# Minibinder substitutions against a zinc transport protein

The target is the zinc transport system substrate-binding protein from Flavobacteriaceae.

Target sequence: MKHLILTFSLLAIVSCKDNKQQDTKTETVEHATETHNEHHEHEASSVYANAWTNDILLNNGSKWQADKTTNEGVQKIQNTINTHTASTLEEFHKLAQQLNDEKNYVVKNCSMEGPSHDNLHVWLHPLIEKINALLKVETVEDASRLEKSIKENVNAYSTYFQ

Starting binder: MSPSYSSLIWANYLENEMRDEDEEKQRMARIMASIFFDVADYLYDSGRISSETFHKLAKAFMAFIEEFLQ

Modelled complex:
């Protein structure tokens, strides 16, 4: 299924003046937020759940070896999500900003390749969507649900990676 | 498979890195990234490049983008 590819590429080629390339590549953040705009982005089948666990694989029953910078970056994310004291909407938005910066460190510095890299992305992509949702969340109730889902995503890393 | 996640992950990273740049730079970076990842996704999906090659190209492309944004 090519659900993200075809619709947006051609728009970017046709028009350079408007930045409305509805393509998923450069508007990925916007597509994550467009999922957010579907009215039901708070449903259990999206950022409040961990369905990605049905898609990730182990390395023949063992954990994938992650590189040093990836493990260091994930440890920062783990420390942040497991020790924060956010309770107000503003505090949850600040938490989301810190998680976003720490996740960007992982993205920038990852040197993993092959199947370990593929499976890292199965874990990382839903985490990014959840962080994006937390950045834009409008209620403490939804922020708390997102925080729980983020914590579960993050803490599952050690099940699949070492 | 992996390339669709890669393209989405890098696009999110790019949006965060260029947030404070002027609108024309942001617009040009989006155009260049759209072209690059559409081509790279196509080549990977058609079996012409490996996942490892895709990743190396994406890293090099992001280094180019960082220089463009400077």
């Amino acid at each position: 299924m090519k659900h993200l590819i075809l619709t947006f590429s051609l728009l970017a080629i046709v028009s350079c003046k408007d930045n409305k390339q509805q393509d998923t590549k450069t508007e990925t953040v916007e597509h994550a937020t467009e999922t957010h705009n579907e009215h039901h982005e708070h449903e259990a089948s999206s950022v409040y759940a961990n369905a990605w666990t049905n898609d990730i694989l182990l390395n023949n029953g063992s954990k994938w070896q992650a590189d040093k910078t990836t493990n260091e970056g994930v440890q920062k994310i783990q420390n942040t999500i497991n020790t924060h004291t956010a309770s107000t909407l503003e505090e949850f938005h600040k938490l989301a900003q810190q998680l976003n910066d720490e996740k960007n460190y992982v993205v920038k510095n990852c040197s993993m390749e092959g199947p370990s890299h593929d499976n890292l992305h199965v874990w990382l992509h839903p985490l990014i969507e959840k962080i994006n949702a937390l950045l834009k969340v409008e209620t403490v109730e939804d922020a708390s649900r997102l925080e729980k889902s983020i914590k579960e995503n993050v803490n599952a890393y050690s099940t699949y990676f070492q | 498979m992996s390339p669709s996640y890669s393209s989405l992950i890098w696009a999110n990273y790019l949006e965060n890195e260029m947030r404070d740049e002027d609108e024309e730079k942001q617009r040009m970076a989006r155009i260049m990234a759209s072209i690059f990842f559409d081509v790279a996704d196509y080549l990977y999906d058609s079996g012409r490049i490996s996942s490892e090659t895709f990743h190396k190209l994406a890293k090099a492309f992001m280094a180019f983008i960082e220089e463009f944004l400077q």

Structures and outcomes are computed, not measured, so every statement about binding is a prediction from a modeled interface.

## The binder's helices and the interface margins

Round 1. F37E, in helix 2, ranks far lower than the starting design, which remains the template. Binder F37 has no lasting contact with the target, yet the variant cannot be placed reliably. A charge in place of an aromatic ring may disturb the binder's own packing.

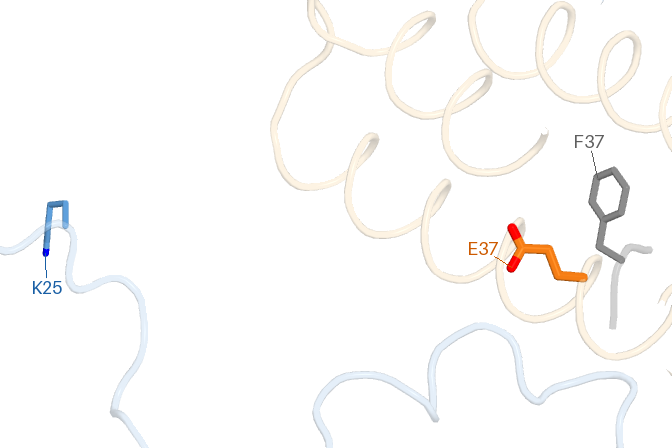
F37E near target K25, with the old side chain gray, the new one orange and the target blue. Throughout, dashed lines are the polar contacts of just the one model drawn; the text follows the consensus of the predictions, so the two can differ.

Round 2. A60E, in helix 3, is predicted to be helpful and enters the template. The binder settles differently, but neither alanine nor glutamate holds onto the target, so the contacts leave the gain unexplained.

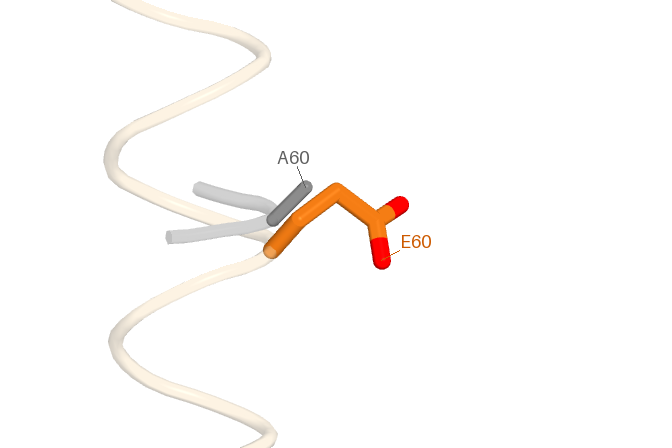
A60E, with no target residue close enough to draw.

Round 3. R27E, in helix 2, gives a poorer predicted binder and is dropped. Neither side chain engages the target. The charge reversal may act indirectly, through the binder's own electrostatics.

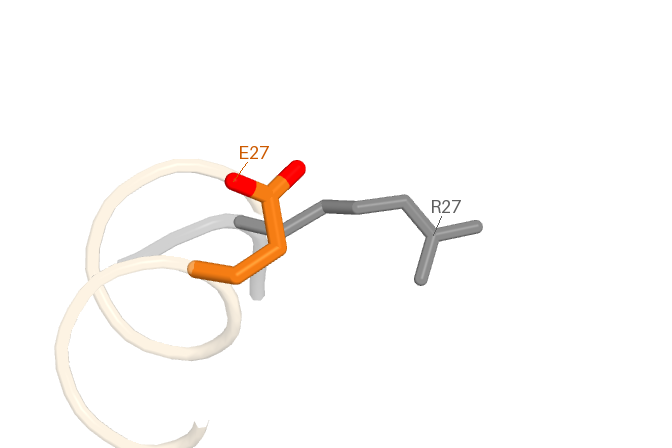
R27E, with no target residue within drawing range.

Round 4. Y5M+F37A+Y42S is far less likely to bind, by the model. In the template, Y5 of helix 1 rests against target V122 and H125, while F37 and Y42 of helix 2 have no regular target partner. The variant finds no convincing placement. Both replacements of F37 coincide with this result, suggesting a structural role, but the three substitutions cannot be separated.

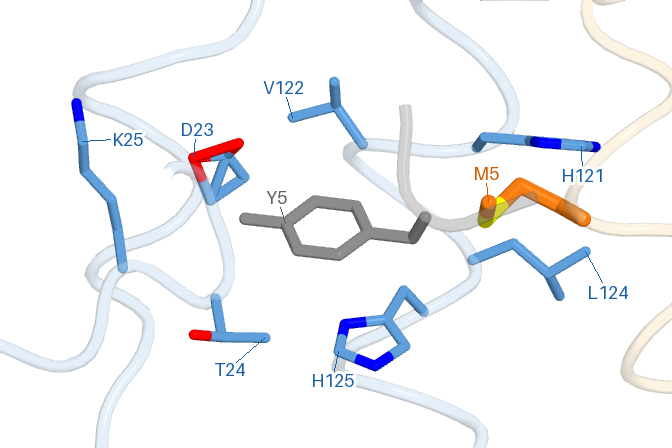
Y5M laid onto the earlier pose, near target H121, V122, L124 and H125.

Round 5. The predicted effect of A63D, in helix 3, is negative. Where alanine made no stable contact, aspartate forms a salt bridge with target K108, and binder Y5 gains contact with target H121 as the binder moves. These additions do not explain the decline, and A63 stays.

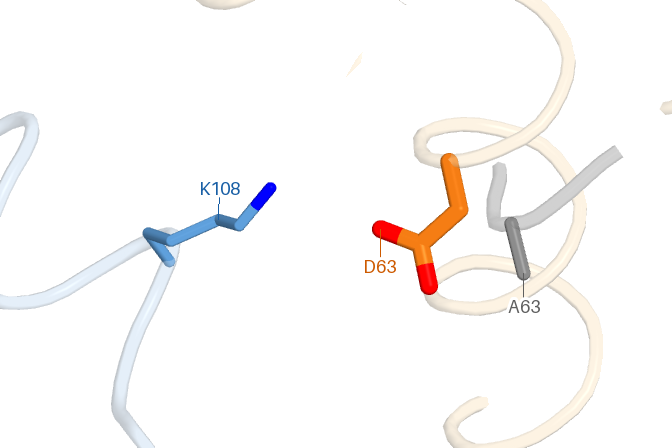
A63D beside target K108.

Round 6. S34G+D38G+D45E, all in helix 2, ranks lower and is discarded. Binder D38 loses a glancing contact with target T7, and the other two positions have no consistent target contact before or after. The flexible glycines may destabilize the helix, though neither is tested alone.

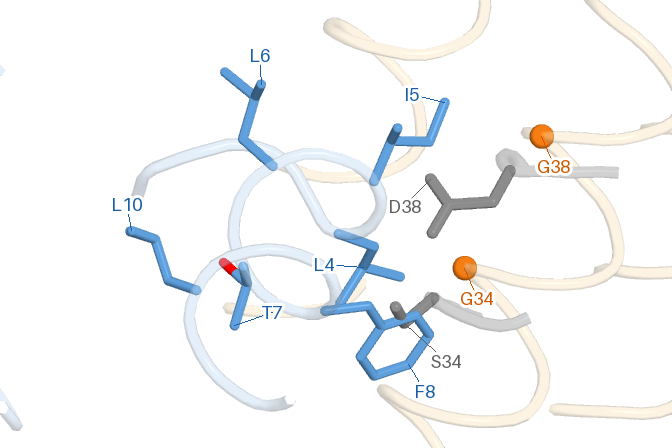
D38G and S34G near target L6, T7, F8 and L10.

## Helix 1 and the target's helical face

Round 7. Y5L+V39I+M62V, one substitution per helix, is a better predicted binder and becomes the template. Binder L5 keeps the tyrosine's contacts with target V122 and H125 and adds H121. I39, like the valine before it, has no settled target partner. V62 grazes target K108, where methionine had no lasting contact, and binder W10 now also leans on K108. Leucine may fit the valine and histidine patch more snugly than tyrosine, but the gain belongs to the whole set.

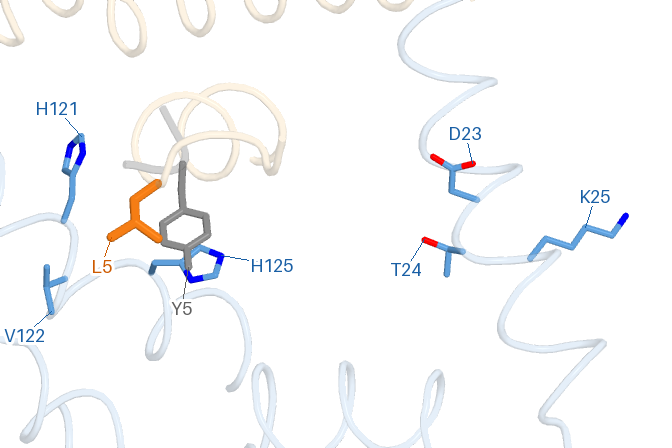
Y5L against target H121, V122 and H125.

Round 8. Y13H, in helix 1, ranks far lower. Histidine lies against the same target residues as tyrosine: N104, V107 and K108. However, the binder moves, losing the hydrogen bond from its K59 to the target C110 backbone and the salt bridge from its E66 to target K108. The smaller, more polar ring may fill this site poorly and leave helix 3 out of position.

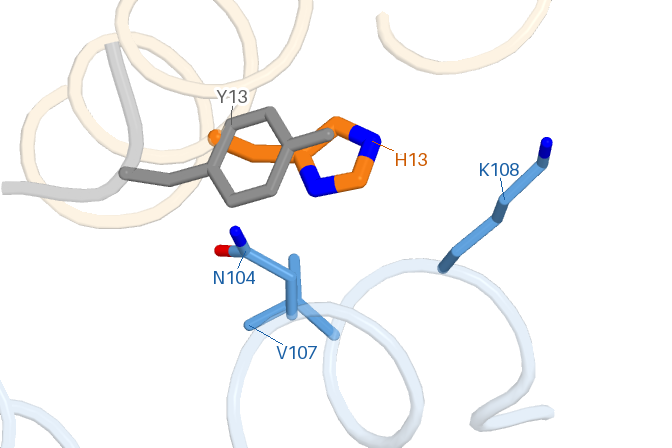
Y13H with target N104, V107 and K108.

Round 9. Y13L is predicted to be very harmful, so Y13 stays. Leucine also keeps the tyrosine's neighbors, and binder E17 gains a salt bridge to target K108, but the K59 bond to target C110 is lost again. Hydrophobic character alone seems insufficient. The site may need a broad ring to cover the valine and the lysine's carbon chain.

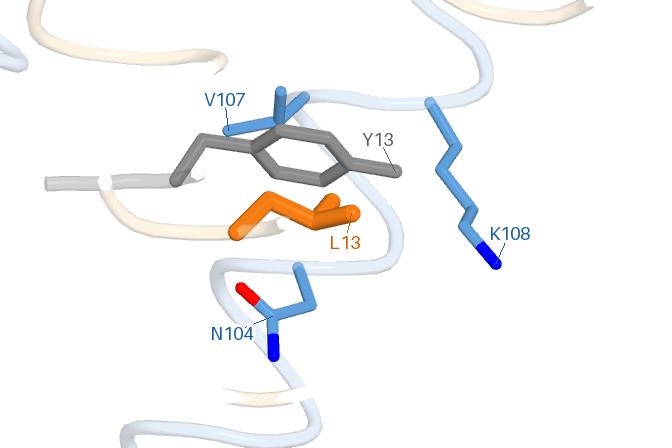
Y13L with target N104, V107 and K108.

## The polar rim and the hydrophobic center

Round 10. D38N, in helix 2, ranks about the same, and the template stands. Aspartate has no persistent target contact here, and asparagine only brushes target V14, so this charge appears to matter little.

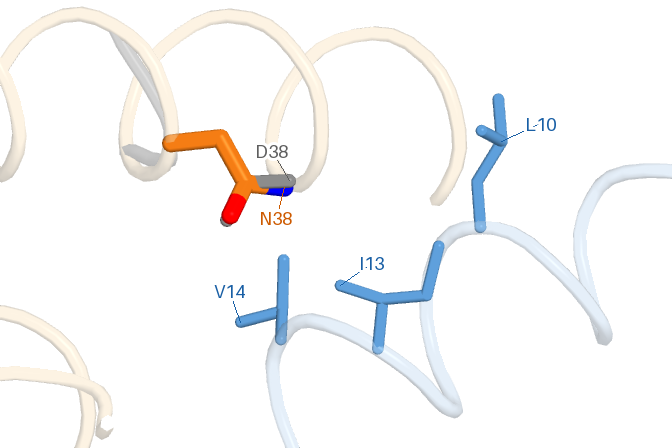
D38N near target L10, I13 and V14, with the old binder laid onto the new pose.

Round 11. N12D+H55D+L57E ranks higher and is carried forward as the template. In helix 1, D12 turns asparagine's hydrogen bond with target K103 into a salt bridge, while still lying against I128 and hydrogen bonding to N132. In helix 3, D55 retains histidine's packing and hydrogen bond with target H117 but gives up its bond to the C110 backbone. Position 57 engages the target in neither form. Pairing a carboxylate with K103, with little change in side-chain shape, is a plausible source of the gain, though no variant isolates it.

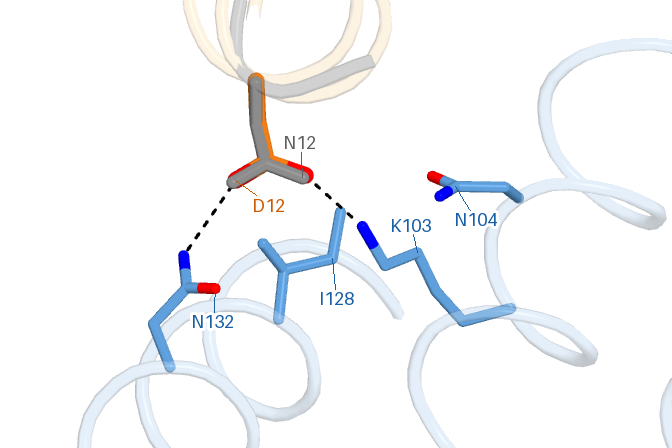
N12D among target K103, N104, I128 and N132.

Round 12. I9R+S51V+E66R is a far poorer predicted binder. The template's I9 sits in helix 1 amid target V107, H121, L124, H125 and I128, whereas S51 and E66 of helix 3 only skim target D118 and K108, respectively. No dependable complex emerges for the variant. Forcing a long, charged arginine into a largely hydrophobic pocket is the likeliest cause, although the other substitutions may contribute.

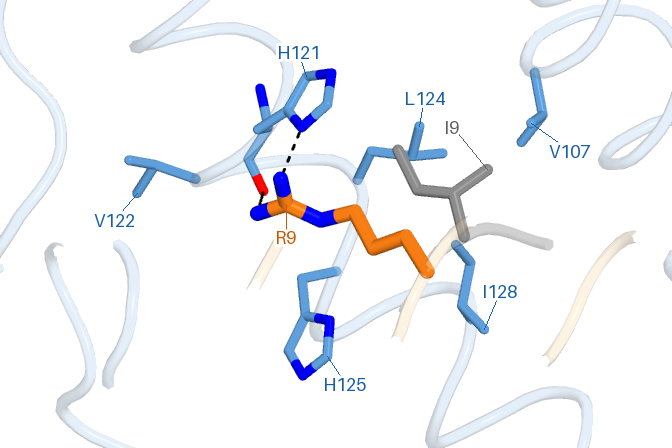
I9R among target V107, H121, L124, H125 and I128.

Round 13. With Y13R, the design is far less likely to bind, by the model. The tyrosine's packing against target N104, V107 and K108 gives way to an uncertain placement of the whole binder. Arginine may be repelled by K108, but the histidine and leucine results suggest that losing the large aromatic ring is the shared problem.

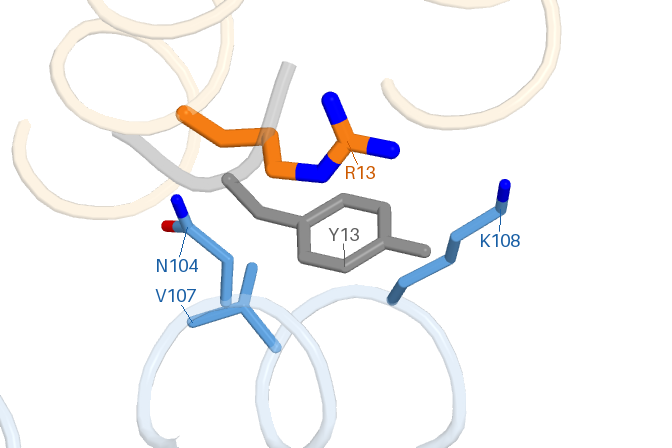
Y13R beside target N104, V107 and K108.

## Helix 3 and the edges of helix 1

Round 14. S51K is predicted to be harmless but brings no clear gain, and it is not kept. Lysine replaces serine's faint contact with target D118 by a salt bridge. At the rim, the cost of shedding water and restraining a flexible side chain may cancel the attraction.

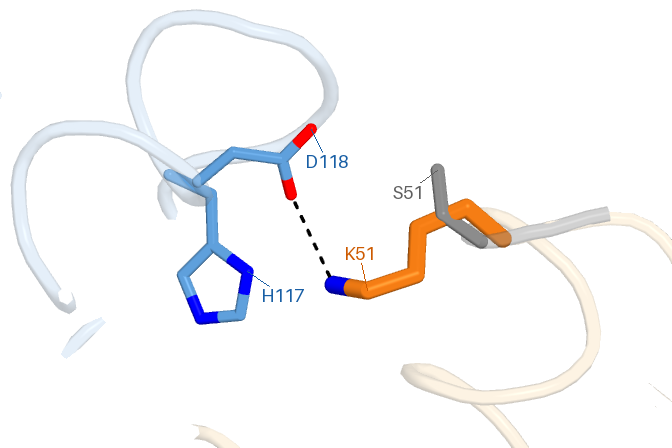
S51K near target H117 and D118, with the old binder laid onto the new pose.

Round 15. L8I+S51K+E52A ranks about level with the template, which is retained. Binder K51 again pairs with target D118. Meanwhile, I8 meets target H125 more lightly than leucine did, A52 loses glutamate's marginal contact with target E113, and binder D55 stops packing against target H117. Since S51K alone is also neutral, these losses seem to cost little.

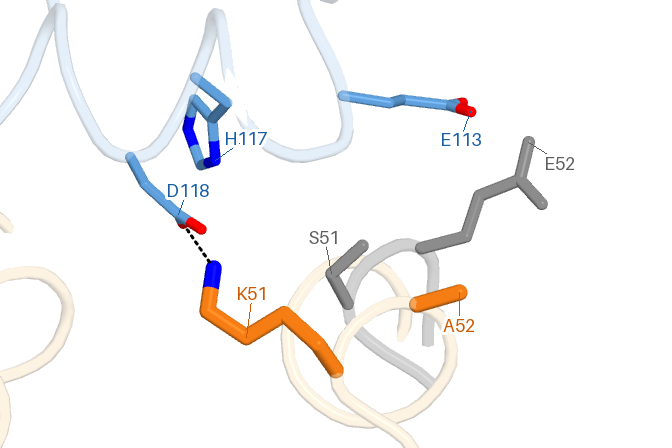
S51K and E52A near target E113, H117 and D118.

Round 16. The predicted effect of N16H+E52K+K59F is strongly negative. In helix 1, H16 keeps the hydrogen bond to target N100, adds one to N132, and rests on N100 instead of N104. K52 lies against target E113, which glutamate only grazed. F59 leans on target K108, but its side chain cannot donate lysine's hydrogen bond to the C110 backbone. That bond also disappears with Y13H and Y13L, making its loss a reasonable, though unproven, explanation.

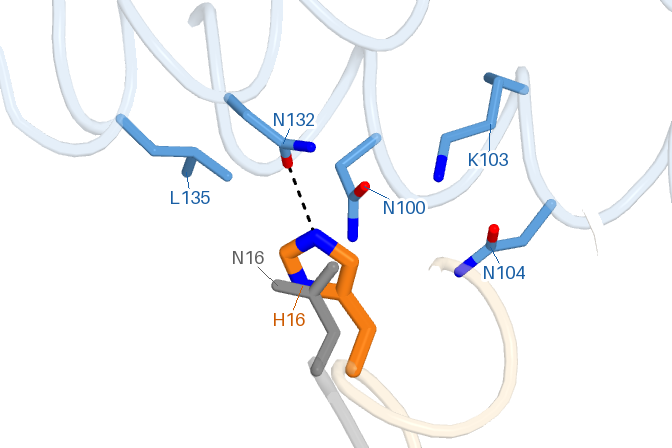
N16H near target N100, N104 and N132, with the old binder laid onto the new pose.

## The whole interface

The best design is the template from round 11, which ranks far higher than the start and has a confidently modeled interface. It carries Y5L+N12D+V39I+H55D+L57E+A60E+M62V.

Final binder: MSPSLSSLIWADYLENEMRDEDEEKQRMARIMASIFFDIADYLYDSGRISSETFDKEAKEFVAFIEEFLQ

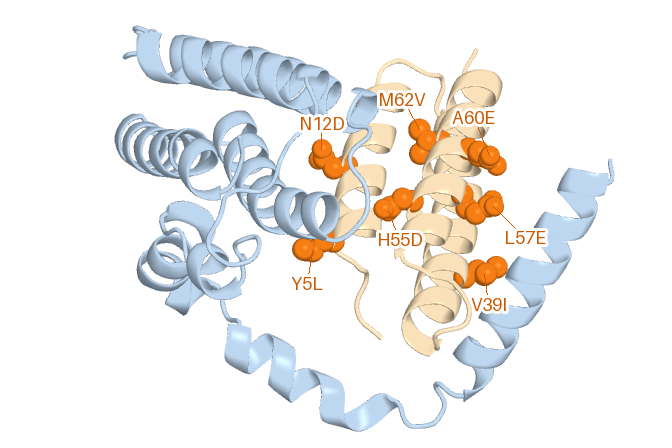
The final complex, with the target pale blue, the binder pale orange and side chains that differ from the start as orange spheres.

The predictions favor a hydrophobic face on binder helix 1. I9 fills the pocket around target V107, L124 and I128, flanked by L5 on target H121, V122 and H125, L8 on H125, and W10 on V107. Position 13 favors tyrosine over histidine, leucine and arginine. From helix 2, I39 rests against target L10 in the final model.

Around this face, the favored design places matched polar groups: an aspartate at 12 for target K103 and N132, an asparagine at 16 for N100, an aspartate at 55 for H117, and a lysine at 59 to donate a hydrogen bond to the C110 backbone. These positions were changed only in combinations, so their individual preferences are less certain.

The predictions argue against replacing binder Y13 or putting glutamate at 27 or 37. More tentatively, they disfavor arginine at 9, glycines in helix 2 and loss of the K59 hydrogen bond. An added salt bridge is not enough by itself: those from binder positions 17, 51 and 63 all appear in designs that rank no higher than their templates.